# An antibody interface with a cyclin-dependent kinases regulatory subunit

The target is a cyclin-dependent kinases regulatory subunit from Amniota: LRTIEWYRHVMLPKDIAKLVPKTHLMSESEWRNLGIQQSQGWVHYMTHESEPHILLFRRPPPKKPKK

The starting antibody Fv, numbered sequentially along each chain: VH: EVQLLESGGGLVRPGGSLRLSCAASEFTFKYYDMVWVRQAPGKGLEWVSAIVFNGRRTYYADSVKSRFTISRDNSKNTLYLQMNSLRAEDTAVYYCARPGDEGSNDFDLWGRGTLVTVSS VL: QSVLTQPPSVSAAPGQKVAVSCSGSSSNIGYDYVSWYQQLPGTAPKLLIYDNNKRASGIPDRFSGSKSGTSATLGITGLQTGDEADYYCGTLDYSLDSLVFGGGTRLTVL

Co-folded model of the target and the binder:
Amino acid sequence: LRTIEWYRHVMLPKDIAKLVPKTHLMSESEWRNLGIQQSQGWVHYMTHESEPHILLFRRPPPKKPKK
Amino acid sequence: EVQLLESGGGLVRPGGSLRLSCAASEFTFKYYDMVWVRQAPGKGLEWVSAIVFNGRRTYYADSVKSRFTISRDNSKNTLYLQMNSLRAEDTAVYYCARPGDEGSNDFDLWGRGTLVTVSS
Amino acid sequence: QSVLTQPPSVSAAPGQKVAVSCSGSSSNIGYDYVSWYQQLPGTAPKLLIYDNNKRASGIPDRFSGSKSGTSATLGITGLQTGDEADYYCGTLDYSLDSLVFGGGTRLTVL
């Protein structure tokens, strides 16, 4: 059971890319502090090891209401 | 300038097949999810299918599920829609579209469309 | 017909304002972000509004969007004859696992 999810690549300047944590995926406040501007709901999903200046975000839909 | 250009439409009989192509230029195609949206003559927009940037997940409207297959070739900057078992109700202009940079439902780049006519 | 309900047509004189409604449910407009598109005669749709109320690049501020509950509204002020077009709302519906559009509203500028 899958709901459509969207993905986004964000390209960082080289000097900013060095500040990306290697130990965890960033919270919204963390990536906003790096200067990334995008709508709410984007979740840091991975940093590509071979291209560390490129971040991959996903935007799941809002959680479905529970009964 | 960034562009999407559909091709492959035409006249086909019910039960037939067509393959649509959508050529992308002037942006990094492999980073973007893509959709197909269709519009029957004189009617509104209807979402058809979506594919994620790396091709690993695909989504289909119930009306086309099992008959249509969305795919992409990132080395050729091209999105495809294979349409099998075509029916009269599939007659429409087919658009490819790309999401914008900030939102989810924000298709900010559309092709010009390609007409598919399914008729006896 | 359409999961999202829009009036078939609206009209107003040049310089006036108009609102285009889009009525849905908790499974679509009450759930996910709403977008609005303009389709001029013979052309592809053009994004006007995304994330309920944000204008797409190059869209003048006389176009606005809002959402309340399970309804969304596109507002257009300072109407121009070039605004004559069909307007569509769109969003995700989780019950259908589908992107859905309204049936469209044709705006006539008298």

Every structure and every effect on binding described here is a computer prediction, not a measurement.

## Tyrosines around the site

Step 1, heavy Y59R + light Y33F, is predicted to be very harmful. In the starting design, heavy Tyr59 rests against target Ile4 and light Tyr33 against target Arg59. One mutation swaps a ring for a positive charge and the other removes a hydroxyl, but the variant has no reliable pose to show which matters.

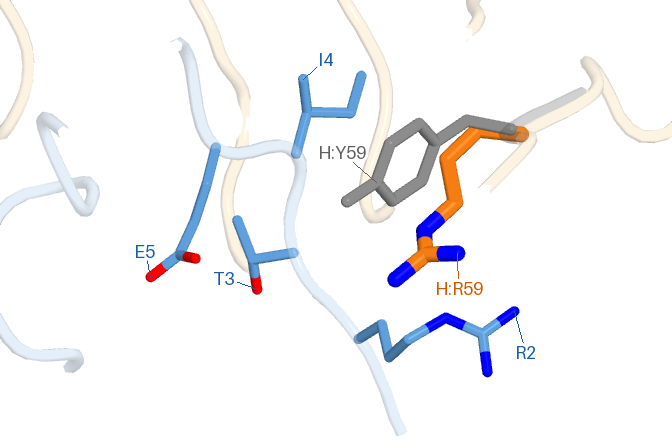
Heavy Y59R overlaid on the earlier pose near target Arg2, Thr3, Ile4 and Glu5, with the old side chain gray, the new one orange and target residues blue. Only one of the repeated predictions is pictured each time, with dashes for its possible hydrogen bonds; some don't hold up in repeat predictions, and the text doesn't count them.

For step 2, light Y33I + Y94R, the prediction is very harmful. Light Tyr33 loses its ring, as does light Tyr94, which lay along target Lys64 and Pro65. Arginine may be unwelcome beside a lysine-rich tail, though the new pose is too uncertain to tell. The starting design remains the running best.

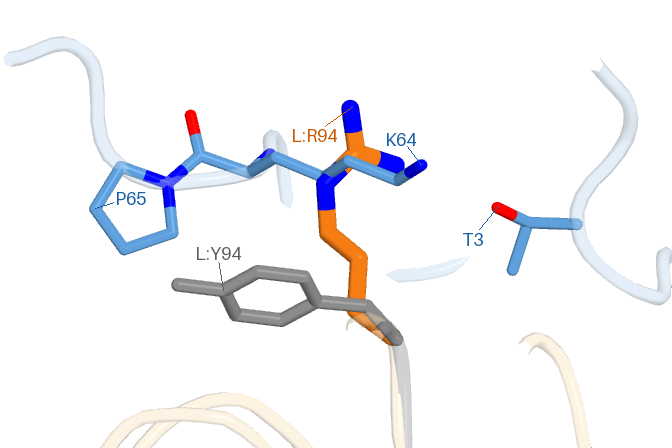
Light Y94R overlaid on the earlier pose near target Thr3, Lys64 and Pro65.

## Heavy-chain loops around target Trp6

Step 3 makes heavy R57S + P99K and is predicted to be helpful. Heavy Arg57 formed a salt bridge with target Glu5 and a hydrogen bond with target Tyr7, whereas serine only grazes target Arg2. Heavy Lys99 leans on target Trp6, as proline did. These contacts do not explain the gain, and neither mutation can be credited alone. Both enter the running best.

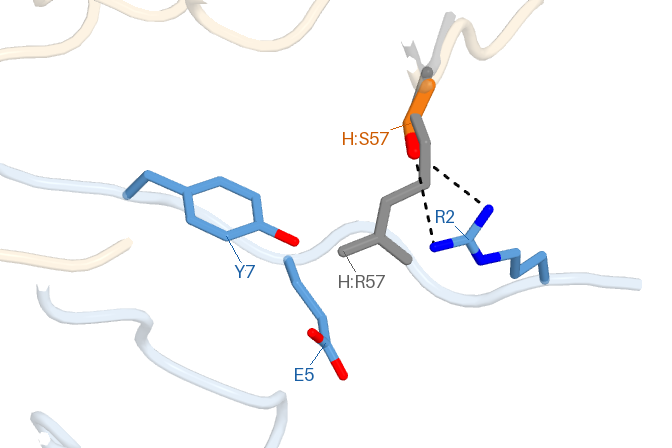
Heavy R57S beside target Arg2, Glu5 and Tyr7.

Heavy D33T, in step 4, is predicted to be harmful. Heavy Asp33 touches target Trp6 and Tyr7 and hydrogen-bonds to the Tyr7 backbone. Threonine keeps only the Trp6 contact, and heavy Val35 loses touch with that ring. A carboxylate that accepts a backbone hydrogen bond probably anchors this strand better, so aspartate stays.

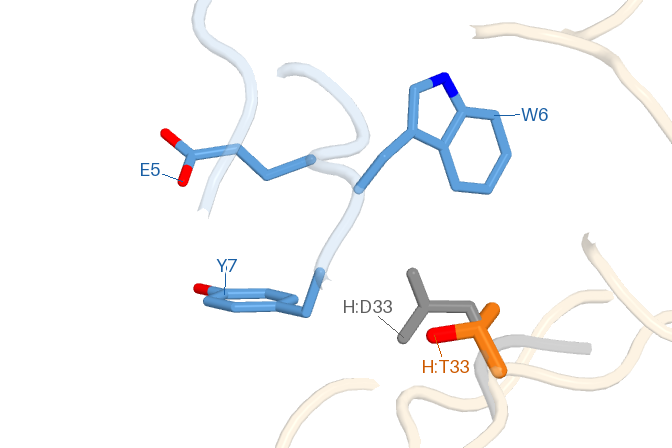
Heavy D33T beside target Glu5, Trp6 and Tyr7.

Step 5 introduces heavy S104D, which is predicted to be very helpful. The serine side chain hydrogen-bonded to target Arg59. Aspartate forms salt bridges with target Arg59 and Lys66, plus hydrogen bonds to target Ser39 and Trp42. A negative charge seems well suited to this cluster of cations and donors. The pose also shifts, bringing heavy Ala50 against target Trp6 and letting heavy Tyr59 bond to the target Glu5 backbone. This variant becomes the running best.

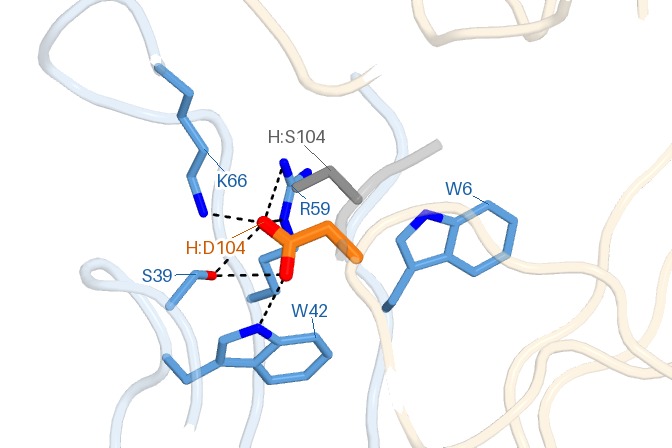
Heavy S104D among target Trp6, Ser39, Trp42, Arg59 and Lys66.

## The two ends of the target chain

Step 6 combines heavy Y59A + light Y31R, a pair predicted to be very harmful. Heavy Tyr59 covered target Arg2 and Ile4, but alanine scarcely reaches Ile4. Light Tyr31 lay against target Pro62, Lys64 and Pro65 and hydrogen-bonded to the tail's backbone, which arginine merely brushes. Lost aromatic surface at either end could account for the drop, and both tyrosines stay.

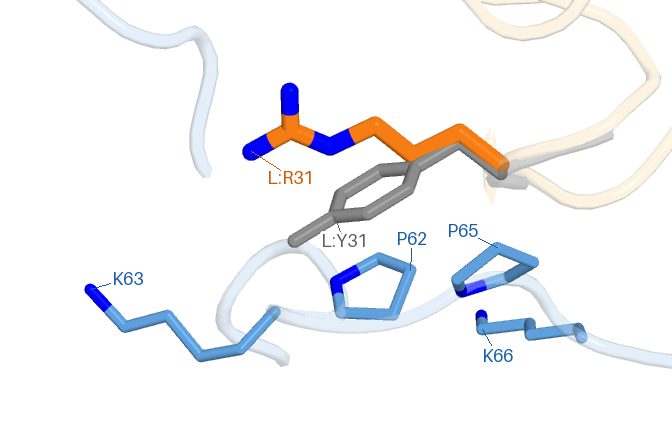
Light Y31R near target Pro62, Lys63, Pro65 and Lys66, with the old binder overlaid on the new pose.

In step 7, heavy S57I + Y59H is predicted to be very harmful. Heavy Ile57 gains contact with target Arg2. Heavy His59 still meets target Ile4 but loses Arg2 and the bond to the target Glu5 backbone, perhaps because it is shorter than tyrosine. Farther away, the salt bridge from heavy Asp104 to target Lys66 disappears. The running best is unchanged.

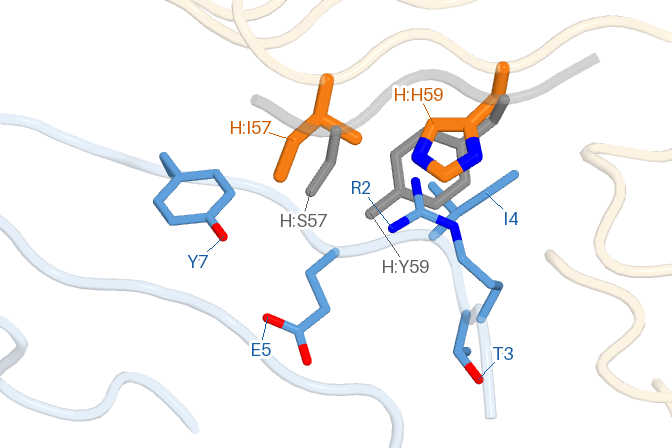
Heavy S57I + Y59H beside target Arg2, Thr3, Ile4, Glu5 and Tyr7.

## The central strand and its flanks

The prediction for step 8, heavy D33F + light D32Q, is very harmful. Phenylalanine cannot reproduce the hydrogen bond from heavy Asp33 to the target Tyr7 backbone, and glutamine lacks the charge that pairs light Asp32 with target Arg59. Either loss could matter, but no dependable pose emerges. Both aspartates are retained.

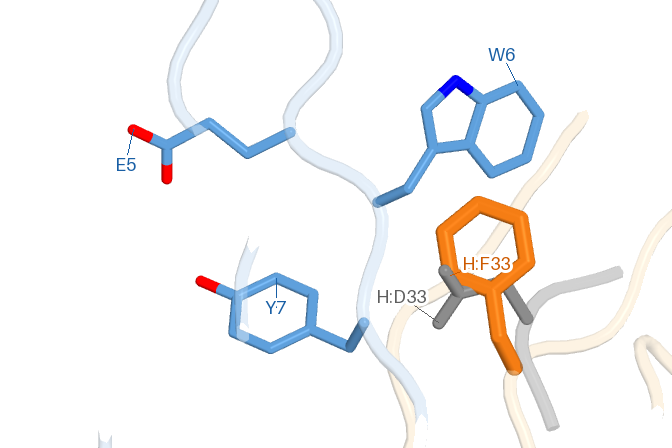
Heavy D33F beside target Glu5, Trp6 and Tyr7.

Light L92I, step 9, is predicted to be very harmful. Leucine contacts target Ile4, and isoleucine reaches target Trp6 as well. However, light Asp32 loses its salt bridge to target Arg59, and light Tyr31 its backbone bond to target Lys66. Side-chain shape may matter more here than hydrophobicity, with a small change disturbing the neighbours. Leucine stays.

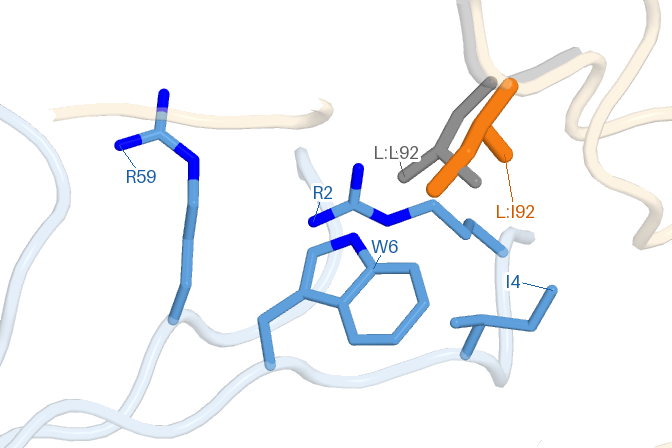
Light L92I near target Arg2, Ile4, Trp6 and Arg59.

Step 10 brings heavy G103A + light Y31W and is predicted to be very harmful. Heavy Gly103 bonded through its backbone to target Arg8, and alanine does not. Light Trp31 keeps target Pro62 and reaches Thr3 and Pro61, but gives up tyrosine's hold on Lys63 through Lys66. Heavy Asp104 also loses target Ser39. The two effects cannot be separated, and neither mutation is kept.

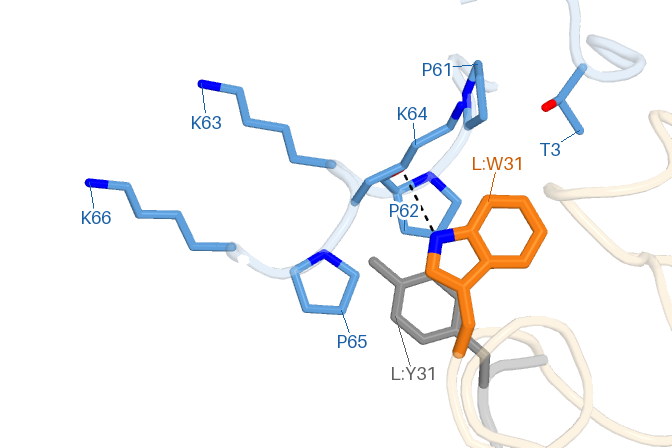
Light Y31W beside target Thr3 and the stretch from Pro61 to Lys66.

With heavy Y31M + light L92F, step 11 is predicted to be very harmful. Heavy Met31 preserves tyrosine's contacts with target His9 and Ile54 and adds Met11, but loses a hydrogen bond to target Glu51. Light Phe92 touches target Arg2 as well as Ile4. The pose shifts, undoing the contacts of heavy Ala50 with target Trp6 and heavy Tyr59 with target Glu5. The added contacts apparently do not compensate, and the running best stands.

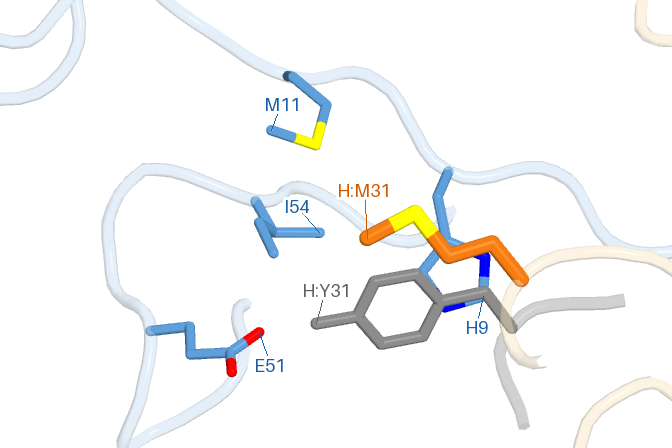
Heavy Y31M beside target His9, Met11, Glu51 and Ile54.

Step 12, heavy G103L + light D97N, is predicted to be very harmful. Like alanine, heavy Leu103 loses the backbone bond to target Arg8, suggesting that this loop needs glycine's small size or flexibility. Light Asn97 may also contribute, since it trades aspartate's hydrogen bond to target Thr3 for bonds to the target Arg2 and Ile4 backbone. Both mutations are dropped.

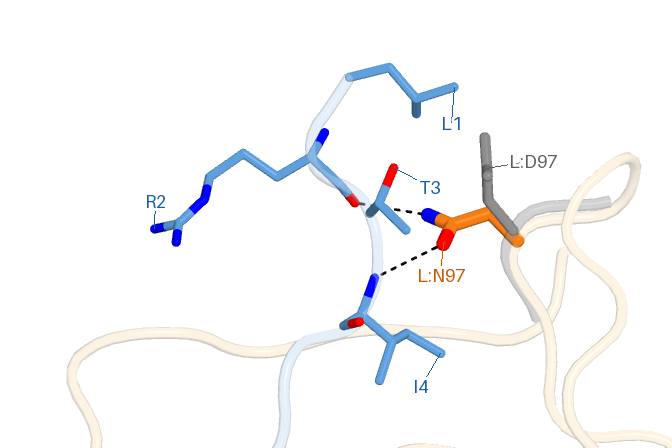
Light D97N beside target Leu1, Arg2, Thr3 and Ile4.

## Loops near the basic tail and target Arg8

Step 13 is light Y33E, predicted to be harmful. In the running best, light Tyr33 lies against target Ser39 and Lys66. Glutamate might seem a natural partner for lysine, yet it makes no lasting target contact, and light Asn52 loses its bond to the target Lys67 backbone. The tyrosine appears to offer a surface that charge cannot replace, and it stays.

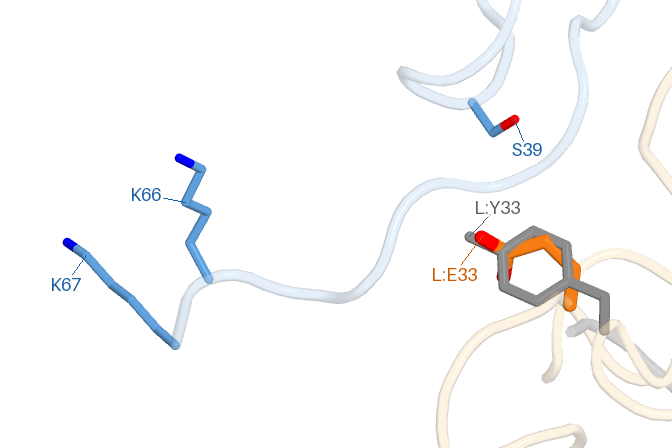
Light Y33E near target Ser39, Lys66 and Lys67.

Heavy E102L + light N52Y, in step 14, is predicted to be helpful. Heavy residue 102 only skims target Arg8 before and after, while light Tyr52 gives up asparagine's bond to the target Lys67 backbone. Any benefit may be indirect: heavy Gly100 gains a backbone bond to target Arg8, and light Tyr33 settles against target Lys67. The pair joins the running best, with credit unresolved.

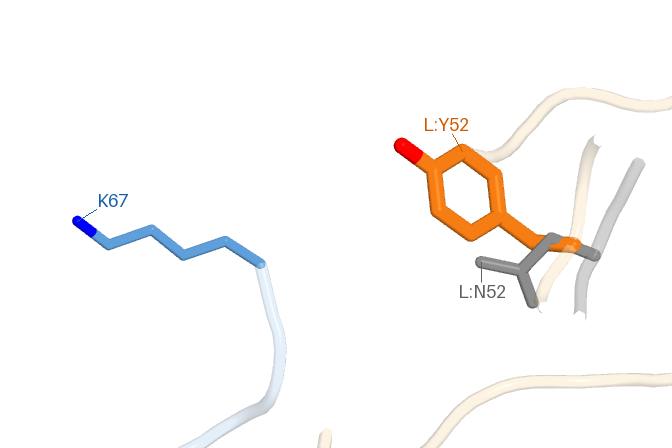
Light N52Y beside target Lys67.

Step 15, heavy K99E + light Y94W, is predicted to be very harmful. Heavy Lys99 touches target Trp6 and sits near the like-charged target Arg8, so glutamate looks attractive on charge alone. Light Tyr94 now contacts target Thr3, Pro61 and Pro62 and hydrogen-bonds to Arg59, a fit that bulkier tryptophan may spoil. Without a trustworthy pose, the cause stays open. Neither mutation is adopted.

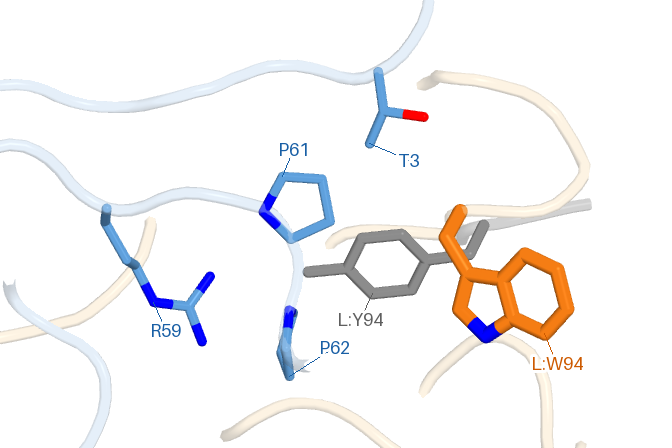
Light Y94W overlaid on the earlier pose near target Thr3, Arg59, Pro61 and Pro62.

## The whole interface

The overall best design comes from step 14 and carries heavy R57S + P99K + E102L + S104D and light N52Y. It is predicted to bind far better than the start, with a confidently modelled interface.

Its sequence: VH: EVQLLESGGGLVRPGGSLRLSCAASEFTFKYYDMVWVRQAPGKGLEWVSAIVFNGRSTYYADSVKSRFTISRDNSKNTLYLQMNSLRAEDTAVYYCARKGDLGDNDFDLWGRGTLVTVSS VL: QSVLTQPPSVSAAPGQKVAVSCSGSSSNIGYDYVSWYQQLPGTAPKLLIYDYNKRASGIPDRFSGSKSGTSATLGITGLQTGDEADYYCGTLDYSLDSLVFGGGTRLTVL

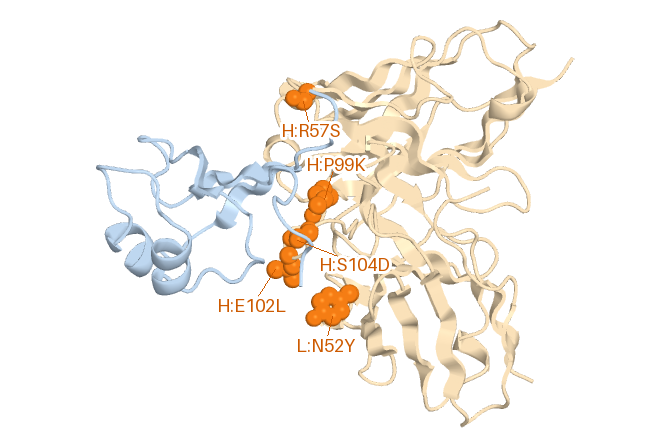
The final complex, with the target pale blue, the binder pale orange and side chains that differ from the start shown as orange spheres.

The predictions favor an aspartate at heavy 104, facing target Ser39, Trp42, Arg59 and Lys66, which is the clearest single gain. They also favor aspartate at heavy 33, bonded to the target Tyr7 backbone. Nonpolar surface from heavy Val35, Ala50 and Phe107 surrounds target Trp6, while heavy Trp47 and light Leu92 cover target Ile4.

Tyrosine is preferred at light 33, against the target's tail. With less certainty, because these mutations came in pairs, the predictions favor tyrosines at heavy 31 and 59 and light 31 and 94, aspartates at light 32 and 97, and glycine at heavy 103 for backbone bonding to target Arg8.

They argue against reshaping light Leu92, adding a side chain at heavy 103, or trading a well-seated tyrosine for a charge, even one that looks complementary.